The site on this transcriptional regulator posed a problem of mixed chemistry. Its helices presented a stretch of leucine, valine, isoleucine and alanine side chains, interspersed with acidic, basic and other polar groups. A binder had to cover the greasy surface while leaving those groups either a partner or access to water.

Target sequence: MGEQQEHGSQGHDHGYIGHKEDLLKRLRRAEGQVRGVQRMVEDDTYCIDILTQVSAATKALERVALSLLDDHLRHCVAAAAEEGGAVAQEKLREATQAISRFVG

Starting design, an 88-residue minibinder: MTLPEAVKKALKAFLNYLNGDEEHIEEAFEVKEILKENGLEIFALIFYLLEILVKAGNKELLKQFFEIAKGWIKDYFGDEFEDFDEEQ

Folding the sequences together gives this model.
Amino acid sequence: MGEQQEHGSQGHDHGYIGHKEDLLKRLRRAEGQVRGVQRMVEDDTYCIDILTQVSAATKALERVALSLLDDHLRHCVAAAAEEGGAVAQEKLREATQAISRFVG
Amino acid sequence: MTLPEAVKKALKAFLNYLNGDEEHIEEAFEVKEILKENGLEIFALIFYLLEILVKAGNKELLKQFFEIAKGWIKDYFGDEFEDFDEEQ
């Protein structure tokens, strides 16, 4: 069986690995901000200051979500431009559904 | 120019592009940066997708996404877009 699947986990992600590392960096930043909020609550920090930090953490997570949407939607547009027809319609609906969760 | 006015102008440029008037489409590509600067990153992504569809040359898909995007933009920006519908 000795297929080179082990190093294939990096090979198929050549461009995606770069995005993955950036996404994880952003997630760690957001995680740190959430830990900061936790400490502020534990320390009985003035609530308005806590809300400011919550807003910062929310924006950090929104940037992660937008990076994921950007990656997904770029692939969707490339596939749609190549395929057309029913494939394009399906990918447009998927993109629309993902975006609608953020626009409300 | 206010942010809603800049957004409305850009959206009209995409509409005009769909109707064969490409004069202002490149200027419309700039609105995504203004939206990012104002913390409206989801709308910046929406305009980025419109730009991608223009550059891909697939007007049928662009038209479909434009109608959906127009709905989202009108809902968010409200009264500023009351008179947007196909005036020209």

Every structure here was predicted, and every judgment of binding was drawn from those predictions, with nothing measured. All swaps were in the binder, and each variant was compared with the parent sequence, the best design up to that point.

## Variant 1

Leu45Met/Gln64Tyr replaced a helix 3 leucine that lay against target Leu69 and Asp70, and a helix 4 glutamine that hydrogen-bonded to target Gln89. The variant ranked worse. It could not be placed reliably on the target, so the cost may have come from the more flexible methionine, the loss of the glutamine's bond, or both.

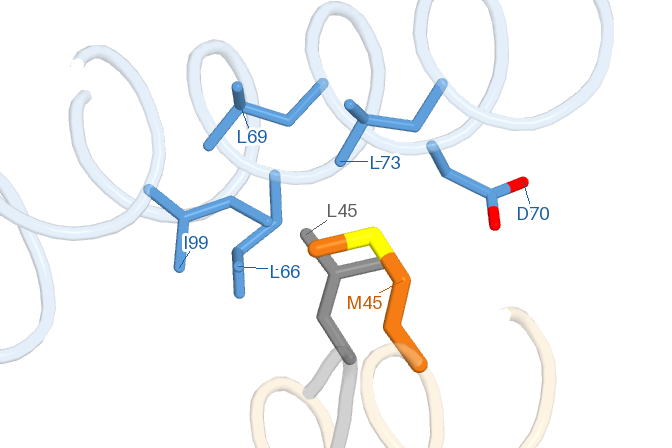
Leu45Met, with the old side chain in gray, the new one in orange, and target Leu66, Leu69, Asp70, Leu73 and Ile99 in blue. In every panel, a dashed line is a polar contact in that particular model; the text goes by what most predictions agree on, which may be fewer bonds.

## Variant 2

Ala6Leu/Phe43Tyr changed a helix 1 alanine with no consistent target contact and a helix 3 phenylalanine that rested on target Val103. The pair was predicted to stabilize the complex and was carried forward. Tyr43 kept the Val103 contact and added a hydrogen bond to the backbone of target Gly104, while Leu6 stayed out of the interface. The added hydroxyl was a plausible source of the gain, although neither swap was tested alone.

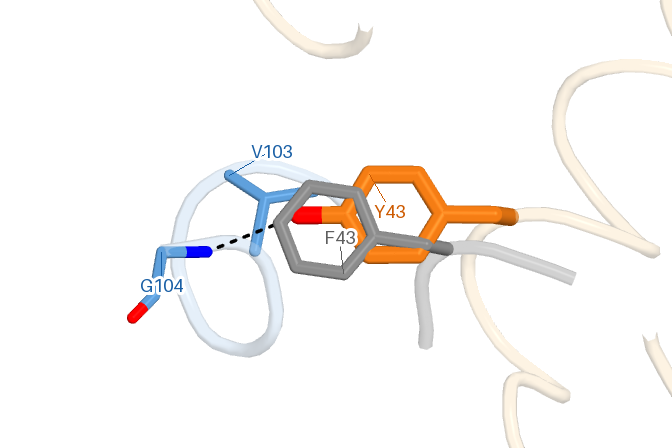
Phe43Tyr beside target Val103 and Gly104.

## Variant 3

Tyr48Asp/Leu49Arg put two charges into helix 3, where the tyrosine had touched target Arg74 and the leucine had touched target Leu73 and Val77. This was a far poorer predicted binder, with no dependable binding pose. Burying arginine against hydrocarbon was probably costly, and Asp48 may have been repelled by target Asp70.

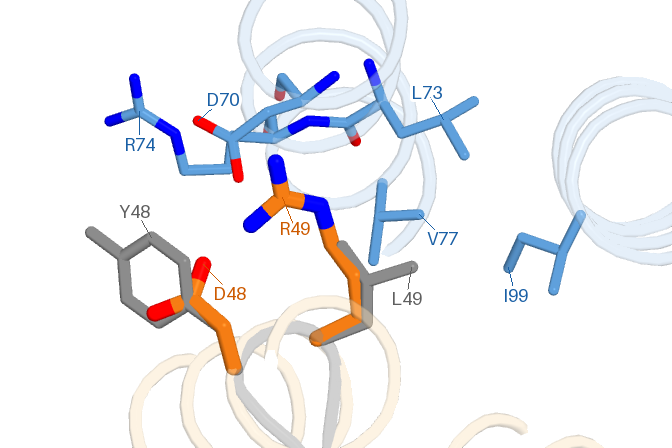
Tyr48Asp/Leu49Arg overlaid on the parent's pose, near target Asp70, Leu73, Arg74 and Val77.

## Variant 4

In Ala56Lys/Leu61Glu, the original helix 3 alanine had grazed target Ala81, and the helix 4 leucine had sat among target Ala81, Ala88 and Leu92. The result ranked far worse, and its position on the target was uncertain. Those nonpolar neighbors probably offered little compensation for stripping water from charged side chains.

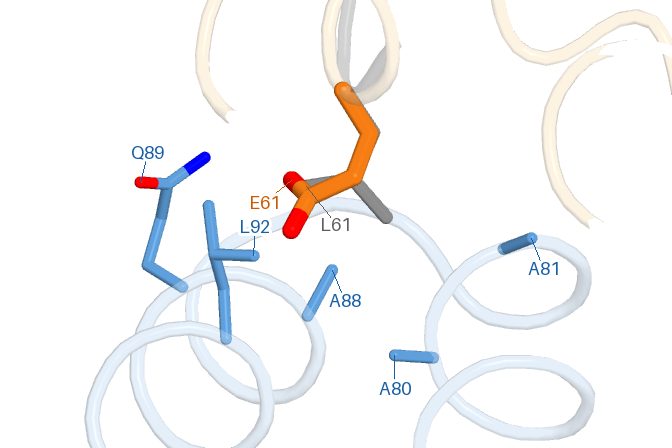
Leu61Glu overlaid on the parent's pose, with target Ala81, Ala88, Gln89 and Leu92.

## Variant 5

Tyr48Arg/Ile52Val altered successive turns of helix 3, where the tyrosine had leaned on target Arg74 and the isoleucine on target Arg74, Val77 and Ala78. Far superior by the score, this variant became the parent sequence.

Arg48 formed a salt bridge with target Asp70 and lay along target Leu73 and Arg74, while the smaller Val52 touched only target Ala78. Binder Leu45, Ala56 and Leu61 gained contacts with target Leu66, Glu82 and Gln89, respectively, and some others disappeared, including that of binder Tyr43 with target Val103. Arginine's charged tip and long aliphatic stem likely suited this mixed patch well enough to outweigh the like charge of Arg74, but the valine's share could not be separated.

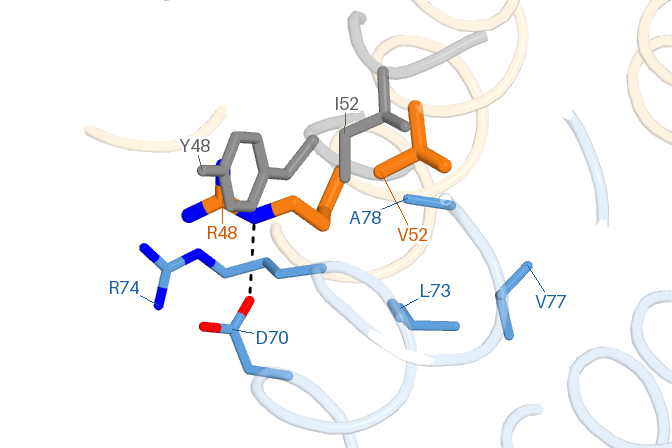
Tyr48Arg/Ile52Val facing target Asp70, Leu73, Arg74, Val77 and Ala78.

## Variant 6

Val52Trp/Trp72Gln enlarged the residue facing target Ala78 and replaced the helix 4 tryptophan that spanned target Thr96, Ile99, Ser100 and Val103. The swaps were predicted to destabilize the complex greatly, and no clear pose emerged. Tryptophan may have crowded position 52, and glutamine probably could not replace the broad indole surface at 72.

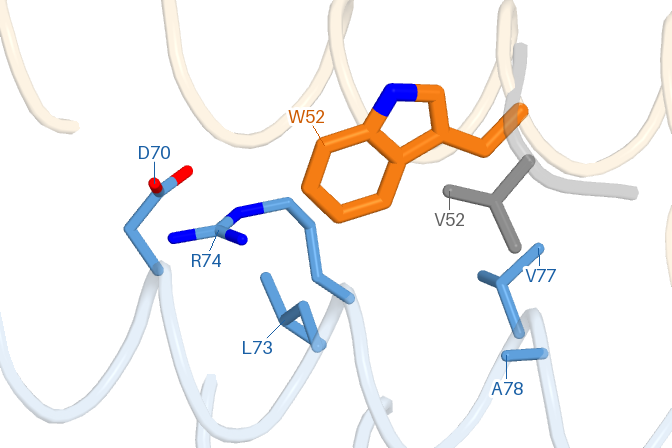
Val52Trp with target Leu73, Arg74, Val77 and Ala78.

## Variant 7

Arg48Tyr/Trp72Tyr put tyrosine in place of both the arginine paired with target Asp70 and the tryptophan covering the patch around target Ile99. It ranked far worse. The model gave no trustworthy contacts, but tyrosine could not form the salt bridge, and its smaller ring may have covered that patch less fully.

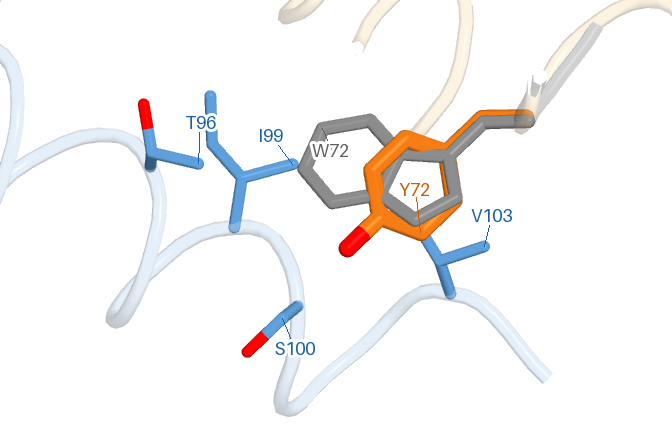
Trp72Tyr superimposed on the parent's pose, beside target Thr96, Ile99, Ser100 and Val103.

## Variant 8

Arg48Thr/Ala56Val exchanged the partner of target Asp70, along with an alanine that touched target Ala81 and Glu82. The variant was inferior by the score. Thr48 reached only target Arg74, whereas Val56 kept the alanine's contacts and added target Ala78. Binder Tyr43 also bonded to the backbone of target Gly104, and binder Phe65 met target Ile99. These gains apparently did not repay the loss of the salt bridge.

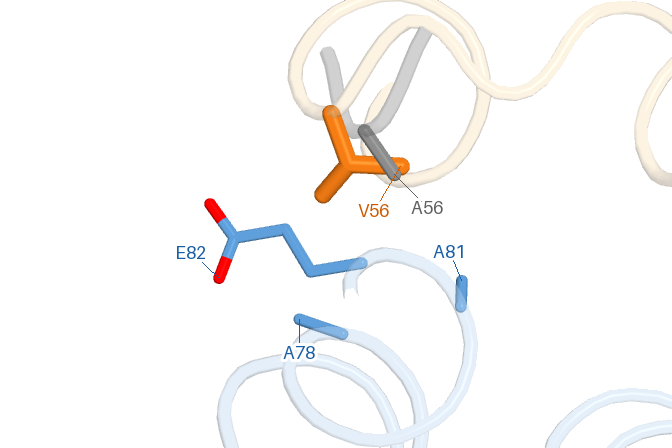
Ala56Val against target Ala78, Ala81 and Glu82.

## Variant 9

Ile46Leu/Trp72Leu changed two residues that converged on target Ile99, one from helix 3 and one from helix 4. A much poorer predicted binder resulted, without a well-defined pose. Shifting the branch point at 46, or trading a flat ring for a smaller aliphatic group at 72, could have spoiled the fit.

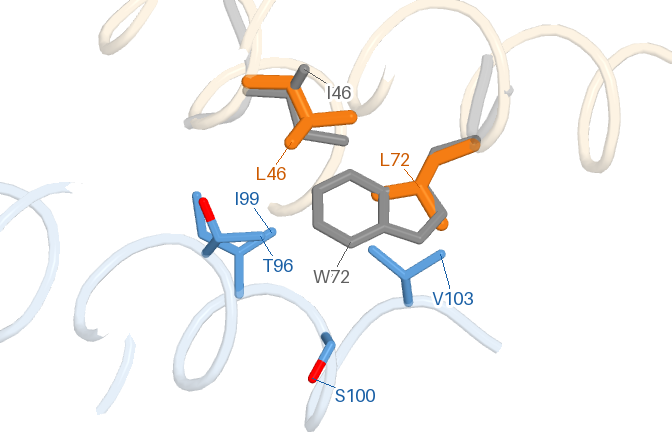
Ile46Leu/Trp72Leu overlaid on the parent's pose, with target Thr96, Ile99, Ser100 and Val103.

## Variant 10

Asn58Leu/Phe65Leu replaced a loop asparagine hydrogen-bonded to the backbone of target Ala81 and a helix 4 phenylalanine resting on target Leu92. The design ranked far worse and could not be docked with confidence. Leucine's side chain cannot make that hydrogen bond, which may have mattered alongside the reduced bulk at 65.

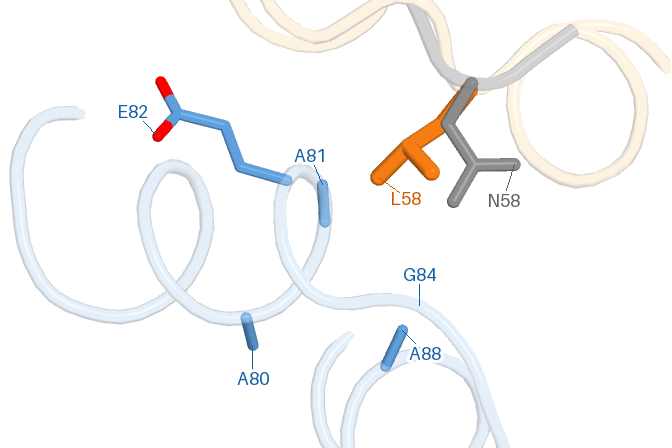
Asn58Leu superimposed on the parent's pose, near target Ala80, Ala81, Glu82 and Gly84.

## Variant 11

Ala56Lys/Gln64Phe lengthened the residue next to target Ala81 and Glu82 and replaced a glutamine that now only brushed target Gln89 and Leu92. By the score, it was far inferior. Its pose was unresolved, leaving no evidence that lysine paired with Glu82. Position 56 may have been too confined for a long side chain.

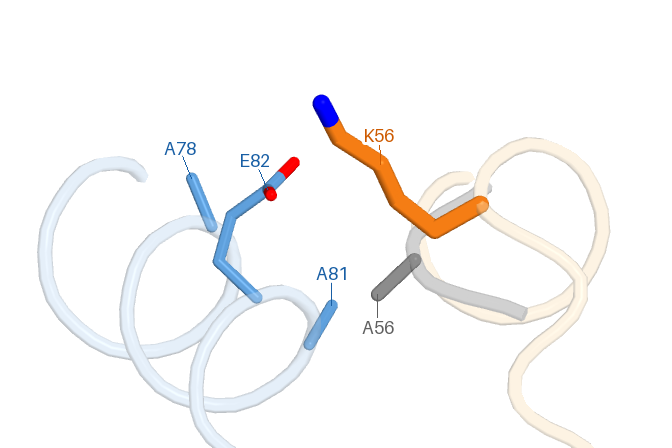
Ala56Lys near target Ala78, Ala81 and Glu82.

## Variant 12

Leu61Val/Glu67Lys shortened the leucine lying among target Ala81, Ala88, Gln89 and Leu92, and reversed a helix 4 charge that had no regular target contact. Together they were predicted to destabilize the complex severely. Val61 touched target Ala80, Ala81 and Leu92, and binder Leu45 and Arg48 both lost target Leu73. Changes that far away suggested a shift in how the binder sat, to which either swap could have contributed.

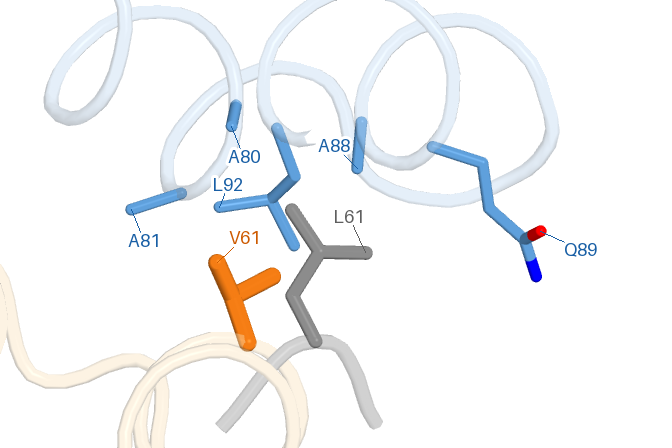
Leu61Val among target Ala80, Ala81, Ala88, Gln89 and Leu92.

## Variant 13

Ile46Leu/Leu53Ile exchanged isomers in helix 3, where Ile46 had contacted target Ile99 and Leu53 had lightly touched target Ala81 and Leu92. The variant ranked far worse, with no reliable placement. Since size and hydrophobicity were nearly unchanged, side-chain shape was the likely cause, whether at the interface or within the binder's fold.

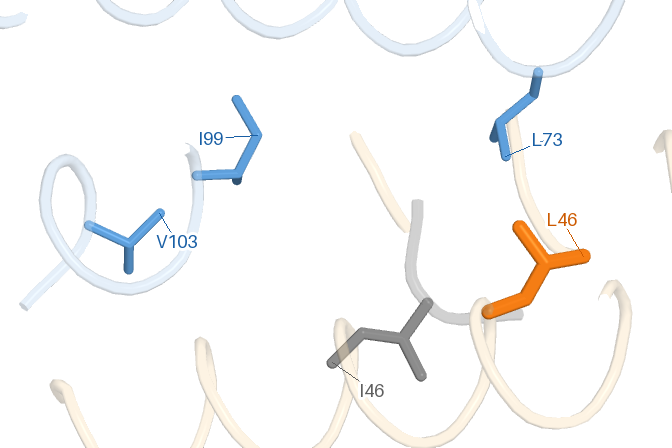
Ile46Leu beside target Leu73, Ile99 and Val103.

## Variant 14

Arg48His/Ala56Leu replaced the arginine bridging to target Asp70 and the alanine against target Ala81 and Glu82. This made a far poorer predicted binder, whose contacts remained uncertain. Histidine, shorter and mostly neutral, was unlikely to sustain the salt bridge, and leucine may have been too bulky at 56.

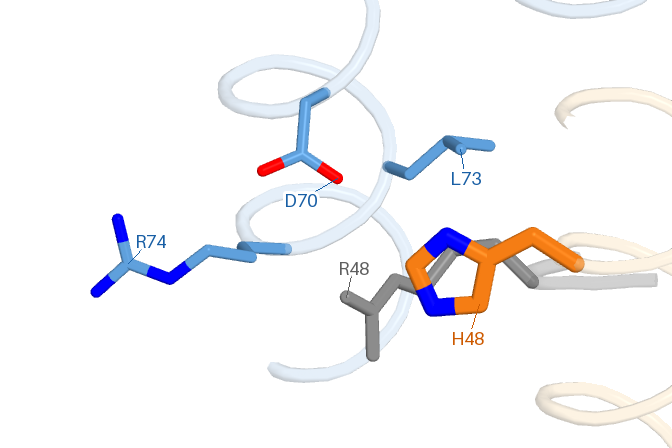
Arg48His with target Asp70, Leu73 and Arg74.

## Variant 15

Arg48Tyr/Leu61Ala changed the arginine at target Asp70, Leu73 and Arg74, and trimmed the leucine that reached target Ala81, Ala88, Gln89 and Leu92. The combination was far inferior by the score. Tyr48 lay against target Arg74 and hydrogen-bonded to it, while Ala61 only skimmed target Ala80 and Leu92. The new bond seemingly could not offset the missing salt bridge and thinner packing.

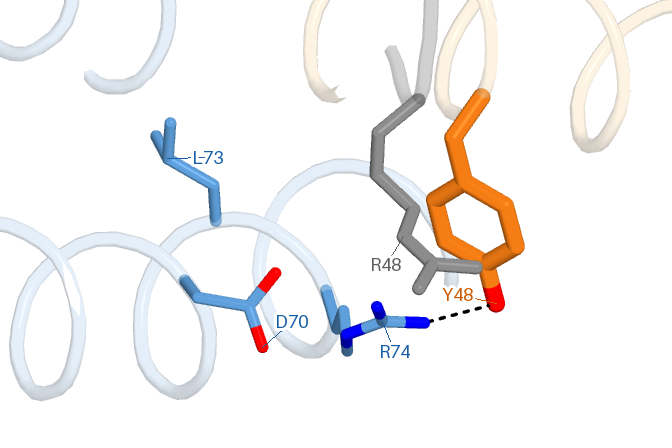
Arg48Tyr facing target Asp70, Leu73 and Arg74.

## Variant 16

Glu41Pro/Leu61Ser replaced a glutamate early in helix 3 that touched target Leu66, and the leucine beside target Gln89 and Leu92. The ranking was essentially unchanged, and the parent sequence was kept. Pro41 still touched Leu66, and binder Ser61 and Gln64 both hydrogen-bonded to Gln89. These bonds may have made up for the lost packing, or proline, often tolerated near the start of a helix, may have offset a cost at 61.

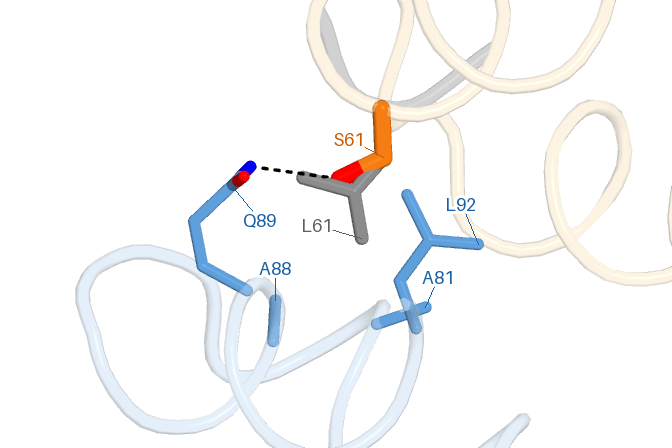
Leu61Ser near target Ala81, Ala88, Gln89 and Leu92.

## Variant 17

Arg48Tyr/Gln64Val swapped out the partner of target Asp70 and the glutamine in glancing contact with target Gln89 and Leu92. It ranked far worse and yielded no convincing pose. Losing the charge at 48 was a likely factor, perhaps compounded by valine's weak preference for helices.

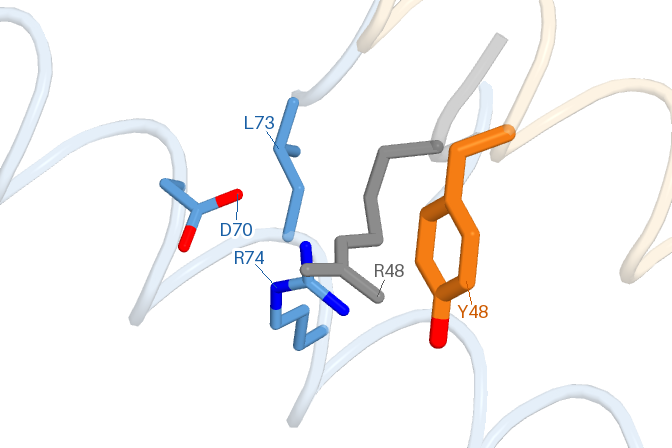
Arg48Tyr alongside target Asp70, Leu73 and Arg74.

## Variant 18

Glu41Phe/Phe65Asp placed a ring where glutamate had met target Leu66, and an acid where phenylalanine had met target Leu92. The pair was predicted to destabilize the complex by a wide margin. Phe41 contacted target Arg63 instead, Asp65 hydrogen-bonded to target Thr96, and binder Ile42 and Leu45 lost target Ile99 and Leu73, respectively. The rearranged interface probably gave up more in nonpolar contact than it recovered.

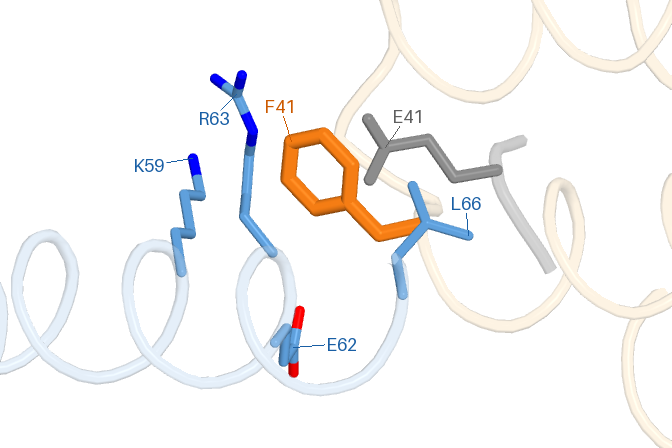
Glu41Phe with target Lys59, Glu62, Arg63 and Leu66.

## Variant 19

Arg48Tyr/Leu49Ile altered neighbors that both touched target Leu73, the arginine also pairing with target Asp70. The variant was a much poorer predicted binder. Ile49 retained Leu73, but Tyr48 touched only target Arg74, and binder Ala56 lost target Glu82. The absent salt bridge was again the simplest explanation, though altered branching at 49 could have added to it.

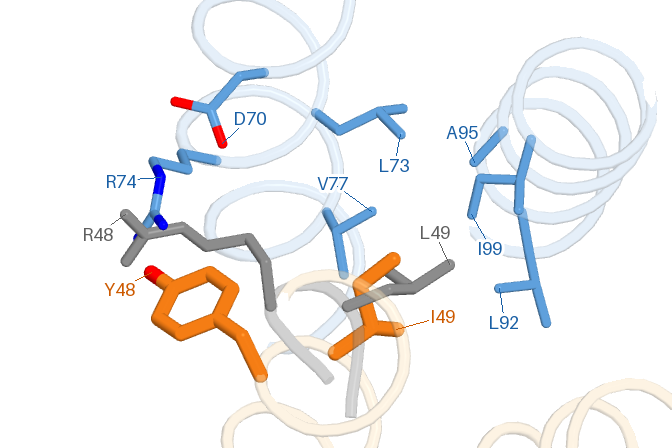
Arg48Tyr/Leu49Ile near target Asp70, Leu73, Arg74 and Val77.

## The resulting design

The best design was variant 5, which carried Ala6Leu/Phe43Tyr/Tyr48Arg/Ile52Val. It ranked far better than the starting design, and its interface was predicted with confidence.

Final sequence: MTLPELVKKALKAFLNYLNGDEEHIEEAFEVKEILKENGLEIYALIFRLLEVLVKAGNKELLKQFFEIAKGWIKDYFGDEFEDFDEEQ

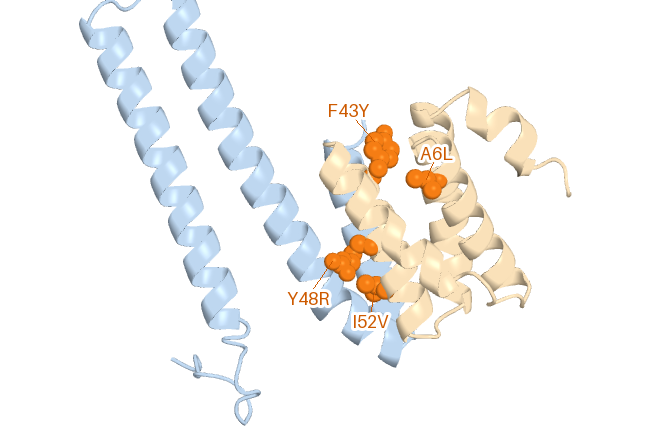
The whole final complex, with the target in pale blue, the binder in pale orange, and side chains that differ from the start as orange spheres.

## What the predictions favored

The predictions favored a largely hydrophobic face built from binder helices 3 and 4. Binder Ile42, Ile46 and Trp72 surrounded target Ile99, with binder Ile68 on target Thr96. Binder Leu45 and Leu49 covered the stretch from target Leu66 to Leu73, and binder Leu61 and Phe65 met target Leu92. Every variant that replaced Trp72 ranked far worse, consistent with a need for a large aromatic side chain there.

Among polar contacts, the best-supported choice was arginine at binder position 48, within reach of target Asp70. Variants that exchanged it for tyrosine, threonine or histidine all fell behind. Binder Asn58 supplied a hydrogen bond to the backbone of target Ala81, whereas the bond first made by binder Tyr43 was not a steady part of the final interface. Small residues at binder positions 52 and 56 suited the surface around target Ala78 and Ala81. Binder position 61 accepted leucine or, together with Pro41, a serine bonded to target Gln89.

Because swaps always came in pairs, these preferences remained inferences. On that footing, the predictions argued against charges at binder positions 49, 61 and 65, large side chains at 52 and 56, and treating leucine and isoleucine as interchangeable in helix 3.